Target, an FHA domain-containing protein from Drosophilinae: MASLTIKGLPTQVMHTYQVLRIGSDVNDKTLTFCLNDKSIDKLHATLTRYEKGLFLVNESRHGSVSVNGKKVGGPVHITYRDTYRGCVRLRFGHTEALLRVSGSLTG

Starting binder, a 122-residue nanobody (VHH): QVQLQESGGGLVQAGGSLRLSCTTSGFLDSIDALSWFRQAPGEEREFVGAINRRRGTSYYADSVKGRFTISRDNAKNTFYLQMNSLKTEDTAVYYCAALSFDIYTGQSTMYWGQGTQVTVSS

Folding the sequences together gives this model.
């Protein structure tokens, strides 16, 4: 099981092949999380669940994405090996998010 | 709503190269990502790689990273899997797939092709 939580917003449970879209464009109805934060690009990131993990892609032109405190410039494969106590800490600009990973997302 | 057809599979020697094609049709505006999967006999289907629609960023499973490349030709509604430095363990049926998002329902759907056989001989 995988889920993404951003403070003050409902937790999004992720099914296999589900795409979460994180951004700030209030007119983009495809966003799963539409954030009112100037550090978030109109389309900032996508998180996609596959059978053996998740792929996090920085879609922003100039914005930051961090995984467990490390900024990432390209796509990142996230598995249970990236977890601490079942969680991966994500950051989109200045907005923090918690990716909870439980069960068998590994191959 | 989205139809996919693979082509280009076949028999190739280890160390060789092969390019697969996937032609897409139907309601293409809803596609978030175009992807390749593979399945060997007796094994689970395995993610190979994908290309996101909006910015064209590609990403790959660790087992193929550096050897396989996804590209697209939007004029032909076709995307490709270039497979280099092939190994016998790359032998599988390869499927193309489309991750589609419906803005009115908020639901994501995966559409699958029929598959094409790739056999890598030693």
């Amino acid at each position: 099981m995988a889920s993404l939580t951003i403070k003050g917003l409902p937790t999004q449970v992720m099914h296999t092949y589900q795409v979460l879209r994180i951004g700030s464009d209030v007119n983009d109805k495809t966003l799963t999380f539409c954030l009112n934060d100037k550090s978030i690009d109109k389309l900032h990131a996508t998180l996609t669940r596959y059978e053996k993990g998740l792929f996090l892609v920085n879609e922003s032109r100039h914005g930051s994405v961090s995984v467990n405190g490390k900024k990432v410039g390209g796509p990142v494969h996230i598995t249970y090996r990236d977890t601490y106590r079942g969680c991966v800490r994500l950051r989109f600009g200045h907005t923090e998010a918690l990716l909870r990973v439980s069960g068998s997302l590994t191959g | 709503q989205v139809q996919l057809q693979e082509s280009g599979g076949g028999l190739v020697q280890a160390g060789g190269s092969l390019r697969l094609s996937c032609t897409t049709s139907g309601f293409l505006d809803s596609i978030d990502a175009l992807s390749w999967f593979r399945q060997a006999p007796g094994e689970e289907r395995e993610f190979v790689g994908a290309i996101n629609r909006r910015r064209g960023t590609s990403y790959y499973a660790d087992s193929v990273k550096g050897r396989f490349t996804i590209s697209r030709d939007n004029a032909k509604n076709t995307f490709y899997l270039q497979m280099n430095s092939l190994k016998t363990e790359d032998t599988a049926v390869y499927y193309c797939a489309a991750l589609s998002f419906d803005i009115y329902t908020g639901q994501s759907t995966m559409y699958w092709g029929q598959g094409t056989q790739v056999t890598v001989s030693s």

The site comprised target strands bearing Tyr17, Val19, Arg21, Thr46, Tyr50, Phe55 and Val57, together with loops bearing Lys29, Thr30, Leu43, Glu59, Arg61 and Pro75. The nanobody met this mixture of aromatic, aliphatic and polar groups with its framework and its three binding loops, CDR1 to CDR3. Residues are numbered sequentially along each chain, without an antibody numbering scheme. All binding outcomes were computed from predicted structures, and nothing was measured.

## Design 1: R54F

The CDR2 mutation R54F was predicted to improve binding over the starting design. Binder Arg54 had rested against target Leu43, whereas Phe54 also reached target Arg21, Thr46 and Glu59. The ring probably covered this patch better, while removing a positive charge near Arg21. Although binder Asn52 lost its hydrogen bond to target Thr46, and binder Arg55 lost one to the Glu59 backbone, R54F was carried forward.

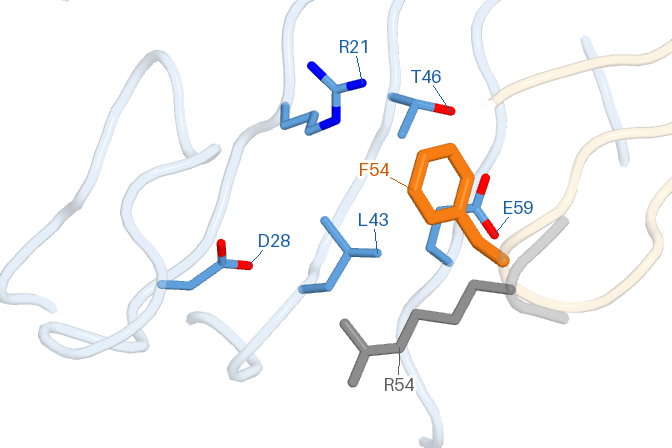
R54F near target Arg21, Leu43, Thr46 and Glu59, with the old side chain in gray, the new one in orange and target residues in blue. Each close-up shows one of several predicted models, with close polar atoms joined by dashes; the text counts only contacts that most of the models share.

## Design 2: A50I

A50I, also in CDR2, was predicted to impair binding severely and was dropped. Binder Ala50 had only grazed target Tyr50, and the mutant could not be placed reliably on the target. There may have been too little room for a branched side chain.

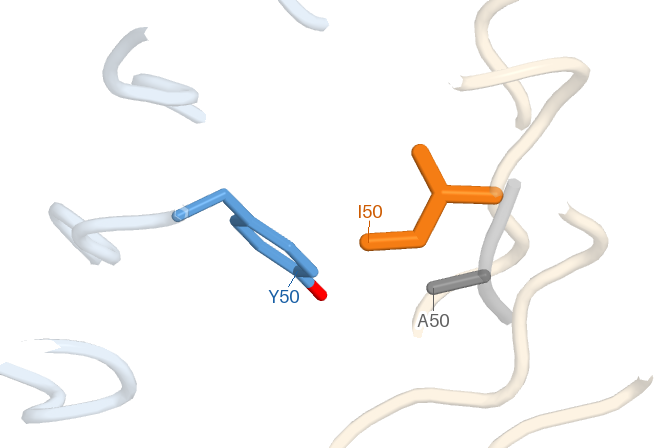
A50I beside target Tyr50.

## Design 3: F101Y

In CDR3, F101Y left predicted binding essentially unchanged. Binder Phe101 had lain against target Arg21 and Thr30, while Tyr101 kept only the Arg21 contact. The added hydroxyl brought no evident benefit, and Phe101 stayed.

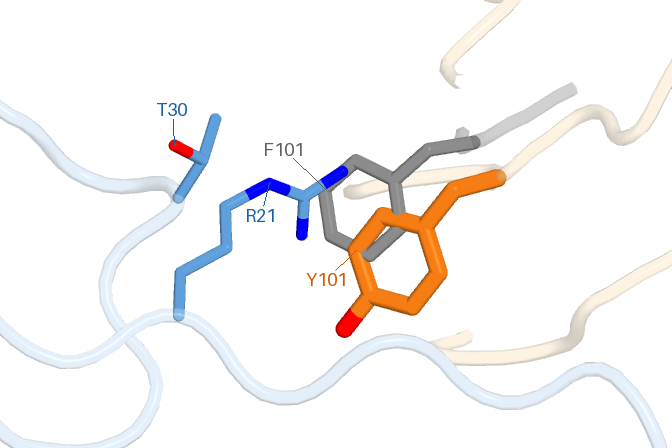
F101Y with target Arg21 and Thr30.

## Design 4: N52Y and F54H

Together, N52Y and F54H were predicted to impair binding greatly. Binder Asn52 had hydrogen-bonded to target Glu59, and binder Phe54 had covered the adjoining patch. No dependable complex emerged for the mutant. Crowding by tyrosine or the smaller, more polar histidine ring could have been responsible, and neither mutation was kept.

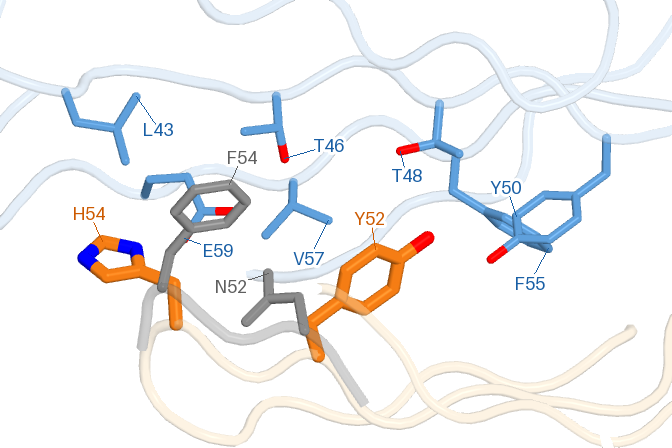
N52Y and F54H near target Leu43, Thr46, Val57 and Glu59.

## Design 5: I103S and S108L

The CDR3 pair I103S and S108L was predicted to impair binding sharply and was discarded. Binder Ile103 had leaned on target Lys29 and Thr30, while binder Ser108 had skimmed target Tyr17, Gln18 and Val19. The mutant's placement was uncertain, so the loss of nonpolar surface at 103 could not be distinguished from added bulk at 108.

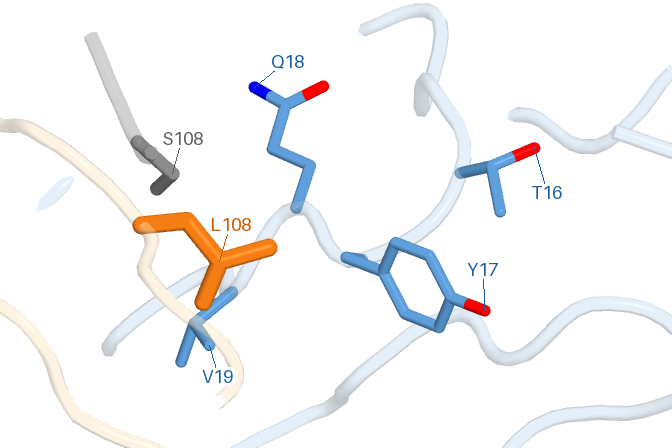
S108L alongside target Tyr17, Gln18 and Val19.

## Design 6: R55K and S58Y

Combining R55K with S58Y in CDR2 was predicted to impair binding substantially. Binder Arg55 had contacted target Glu59, and binder Ser58 had just reached target Pro75. No reliable bound arrangement was obtained. Lysine preserved the charge, so its shorter reach or the bulk of tyrosine may have mattered. Both mutations were dropped.

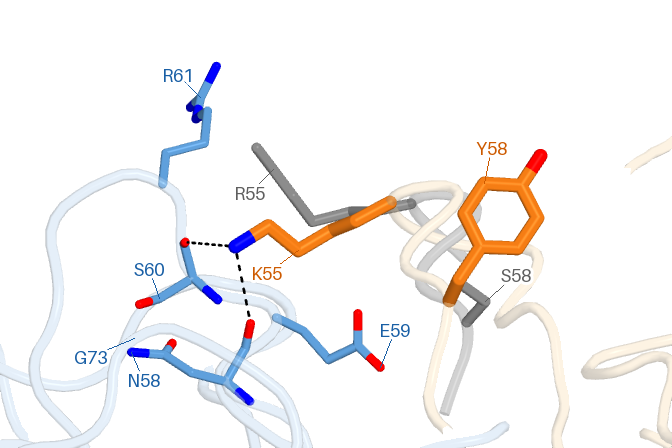
R55K and S58Y near target Asn58, Glu59 and Arg61.

## Design 7: F54L

F54L was predicted to impair binding relative to the best design so far. Binder Leu54 only brushed target Arg21 and Leu43 and lacked the ring's contacts with Thr46 and Glu59. Binder Arg55 regained its hydrogen bond to the target Glu59 backbone, apparently without compensating. Hydrophobicity alone seemed insufficient at this position, and Phe54 was retained.

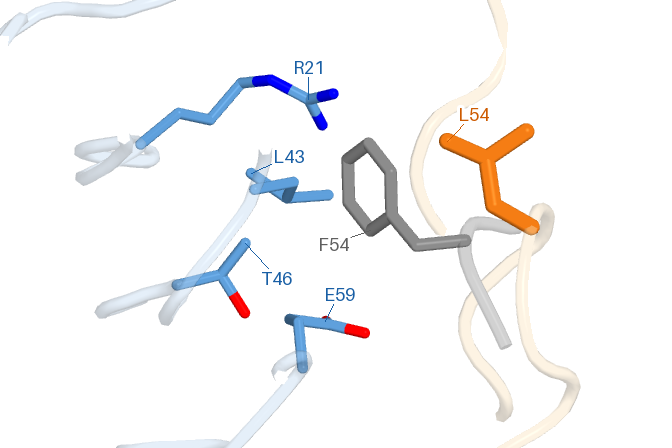
F54L among target Arg21, Leu43, Thr46 and Glu59.

## Design 8: R55E

The charge reversal R55E was predicted to impair binding severely and was not kept. Binder Arg55 had lain against target Glu59, so glutamate would plausibly have brought two negative charges together. This remained an inference, because the mutant had no trustworthy position on the target.

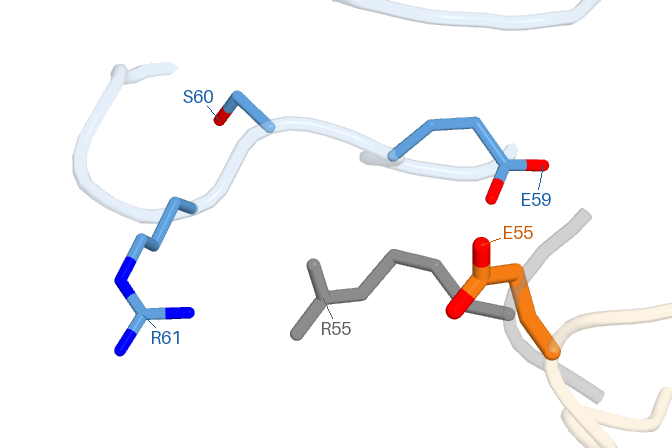
R55E laid onto the earlier design's pose, with target Glu59, Ser60 and Arg61.

## Design 9: F54W

With F54W, predicted binding stayed about level. Binder Trp54 covered target Arg21, Leu43, Thr46 and Glu59, as phenylalanine had, and binder Asn52 recovered its hydrogen bond to Thr46. Taken with the leucine result, this suggested that a broad, largely nonpolar ring suited the patch and that further size added little. Phe54 remained.

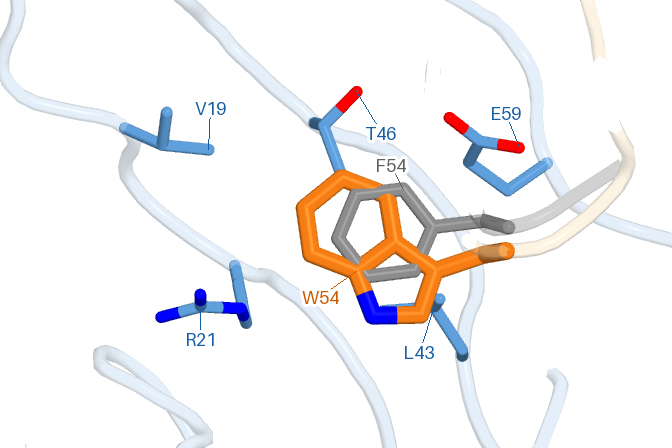
F54W with target Arg21, Leu43, Thr46 and Glu59.

## Design 10: N52R and G106K

N52R in CDR2 and G106K in CDR3 were jointly predicted to improve binding. Binder Arg52 replaced asparagine's hydrogen bond to target Glu59 with a salt bridge, hydrogen-bonded to target Thr46 and lay against Thr46 and Val57, although it approached the like charge of target Arg21. Binder Lys106 hydrogen-bonded to the target Lys29 backbone, where glycine had made no consistent contact.

Binder Asp32 and Phe101 also gained contact with target Val19, and binder Ser108 hydrogen-bonded to its backbone. Meanwhile, binder Phe54 lost contact with target Arg21 and Thr46, and binder Arg55 no longer nestled against Glu59. The new interactions presumably outweighed these losses, but neither mutation could be credited alone. Both joined R54F in the best design so far.

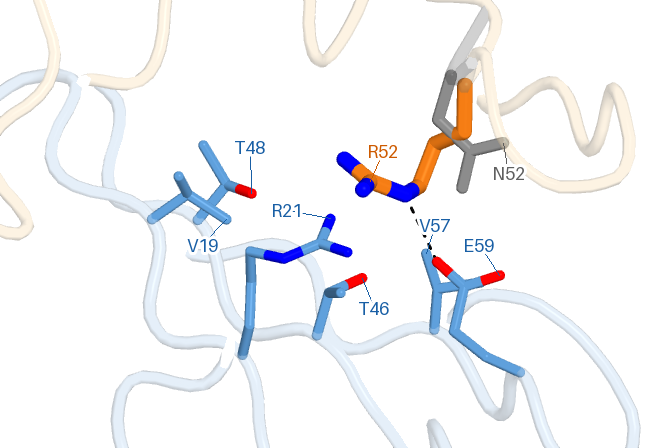
N52R among target Arg21, Thr46, Val57 and Glu59.

## Design 11: F101H

F101H made no appreciable difference to predicted binding. Binder His101 preserved the contacts with target Val19, Arg21 and Thr30 and added a hydrogen bond to the Thr30 backbone, while binder Ser108 gained contact with target Gln18. The cost of taking a polar ring out of water may have offset these gains. The mutation was not adopted.

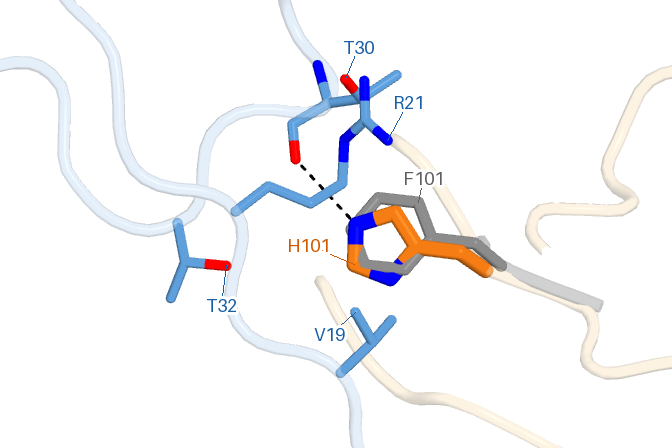
F101H near target Val19, Arg21 and Thr30.

## Design 12: L99V and Q107T

Shortening two CDR3 side chains through L99V and Q107T was predicted to impair binding. Binder Leu99 had sat against target Tyr17 and Val19, which Val99 scarcely reached, and binder Thr107 lost glutamine's marginal contact with target Gln18. Binder Asp32 and Phe101 also parted from Val19, and binder Arg52 lost its hydrogen bond to target Thr46. Looser packing around Val19 was a plausible cause, though the mutations were not tested separately. Neither was kept.

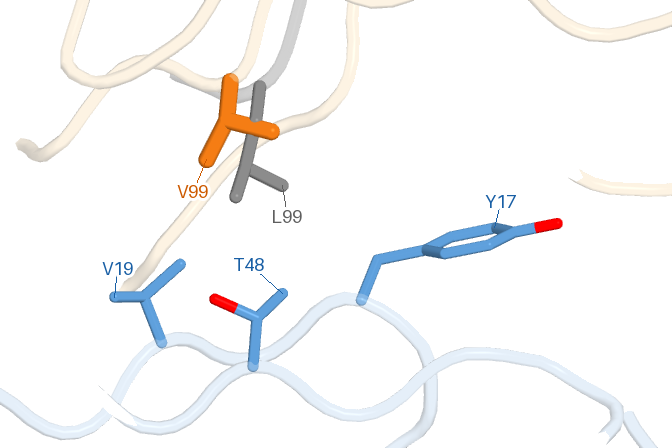
L99V beside target Tyr17, Val19 and Thr48.

## Design 13: D32G

In CDR1, D32G was predicted to impair binding greatly. Binder Asp32 had formed a salt bridge with target Arg21 and touched Val19, and glycine did neither. Binder Arg52 also lost its packing against target Thr46, as did binder Phe54 against target Leu43 and Glu59. A new salt bridge from binder Glu44 to target Lys52 did not make up the difference. Asp32 appeared to anchor this region and was retained.

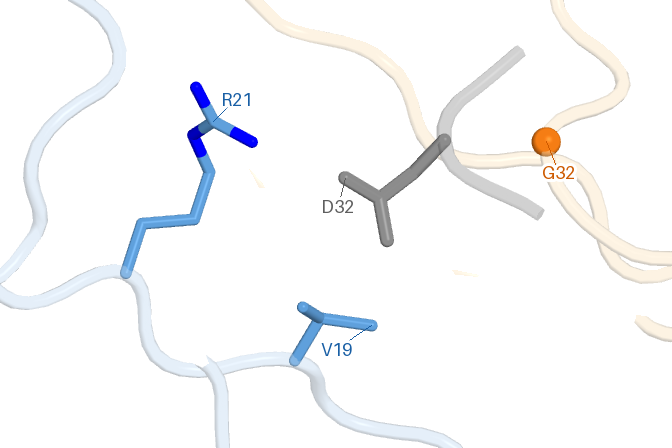
D32G with target Val19 and Arg21.

## Design 14: F101Y and S108Q

Pairing F101Y with S108Q was predicted to impair binding, and the pair was dropped. Binder Tyr101 kept contact with target Thr30 but lost Val19 and Arg21. Binder Gln108 preserved the hydrogen bond to the Val19 backbone and added contact with target Gln18. Elsewhere, binder Asp32 left Val19, and binder Lys106 lost its hydrogen bond to target Lys29. F101Y had been neutral alone, but in an earlier sequence, so the decline could not be assigned to S108Q.

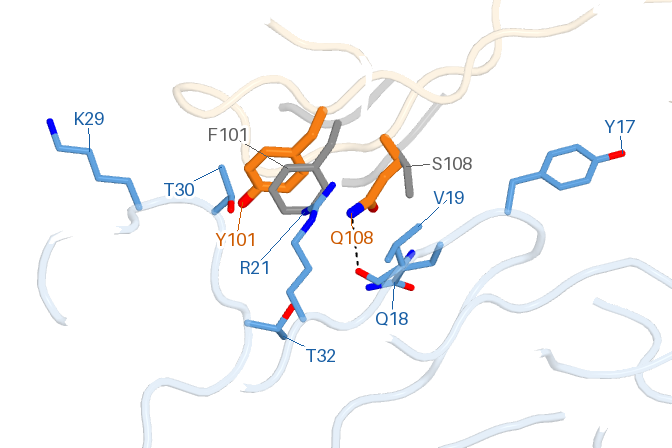
F101Y and S108Q near target Gln18, Val19, Arg21 and Thr30.

## Design 15: R52I and I103F

The design with R52I and I103F was predicted to impair binding severely. Binder Ile52 lacked arginine's salt bridge to target Glu59 and hydrogen bond to Thr46, and only grazed Val57 and Glu59. Binder Phe103 still rested on target Lys29 and Thr30. Binder Asp32 and Phe101 lost target Val19, and binder Phe37 lost target Tyr17, although binder Glu44 paired with target Lys52. The contacts pointed toward position 52 without isolating it, and both mutations were discarded.

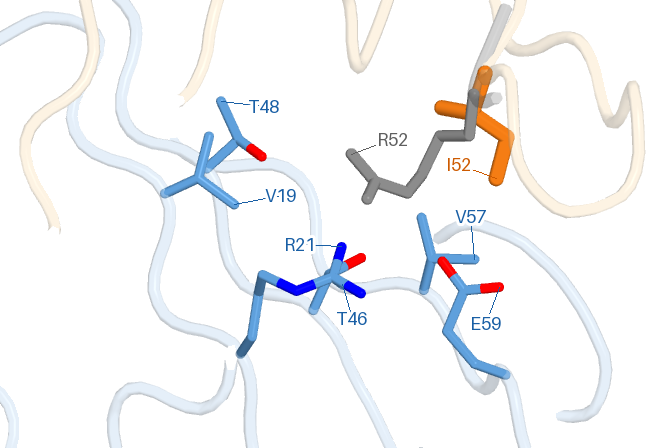
R52I among target Arg21, Thr46, Val57 and Glu59.

## Design 16: I103M and M110Q

Predicted binding held roughly steady after the CDR3 mutations I103M and M110Q. Binder Met103 maintained contact with target Lys29 and Thr30, and binder Gln110 lay against target Tyr17 as methionine had. These flexible side chains apparently supplied comparable surfaces, and the best design so far stood.

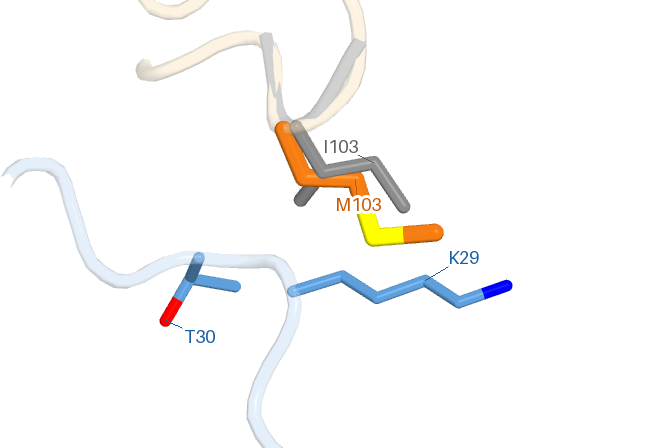
I103M beside target Lys29 and Thr30.

## Overall best design

Design 10, carrying N52R, R54F and G106K, was the best overall and was predicted to improve binding greatly over the start, with a confidently modelled interface.

Its sequence: QVQLQESGGGLVQAGGSLRLSCTTSGFLDSIDALSWFRQAPGEEREFVGAIRRFRGTSYYADSVKGRFTISRDNAKNTFYLQMNSLKTEDTAVYYCAALSFDIYTKQSTMYWGQGTQVTVSS

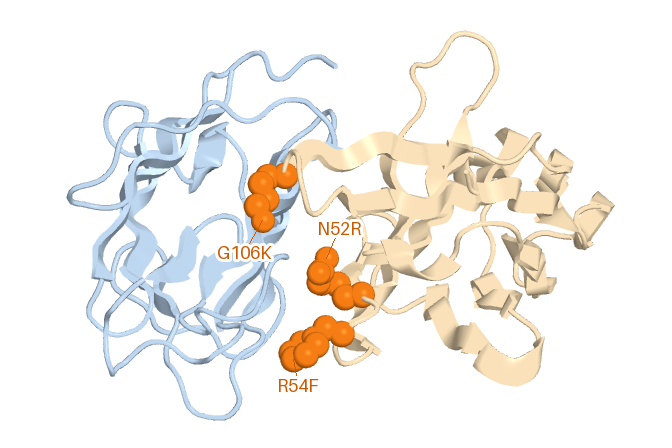
The final complex, with the target in pale blue, the binder in pale orange and the side chains changed by N52R, R54F and G106K as orange spheres.

The predictions favored complementary charges: binder Asp32 opposite target Arg21, and binder Arg52 and Arg55 near target Glu59. At binder position 54, beside target Leu43, they preferred phenylalanine or tryptophan to leucine or arginine.

In CDR3, the favored design placed Leu99 against target Tyr17 and Val19, a ring at 101 and a sizeable nonpolar side chain at 103 against target Thr30, and Lys106 and Ser108 within hydrogen-bonding reach of the target backbone. Apart from position 101, the CDR3 evidence came from paired mutations. Binder Phe37, Phe47, Tyr59 and Trp112 supplied aromatic contacts across target Tyr17, Tyr50 and Phe55, but were never varied.

The predictions argued against glycine at binder position 32, a bulky branched residue at 50 and a negative charge at 55. More tentatively, they also disfavored shortening Leu99 or replacing Arg52 with a nonpolar side chain.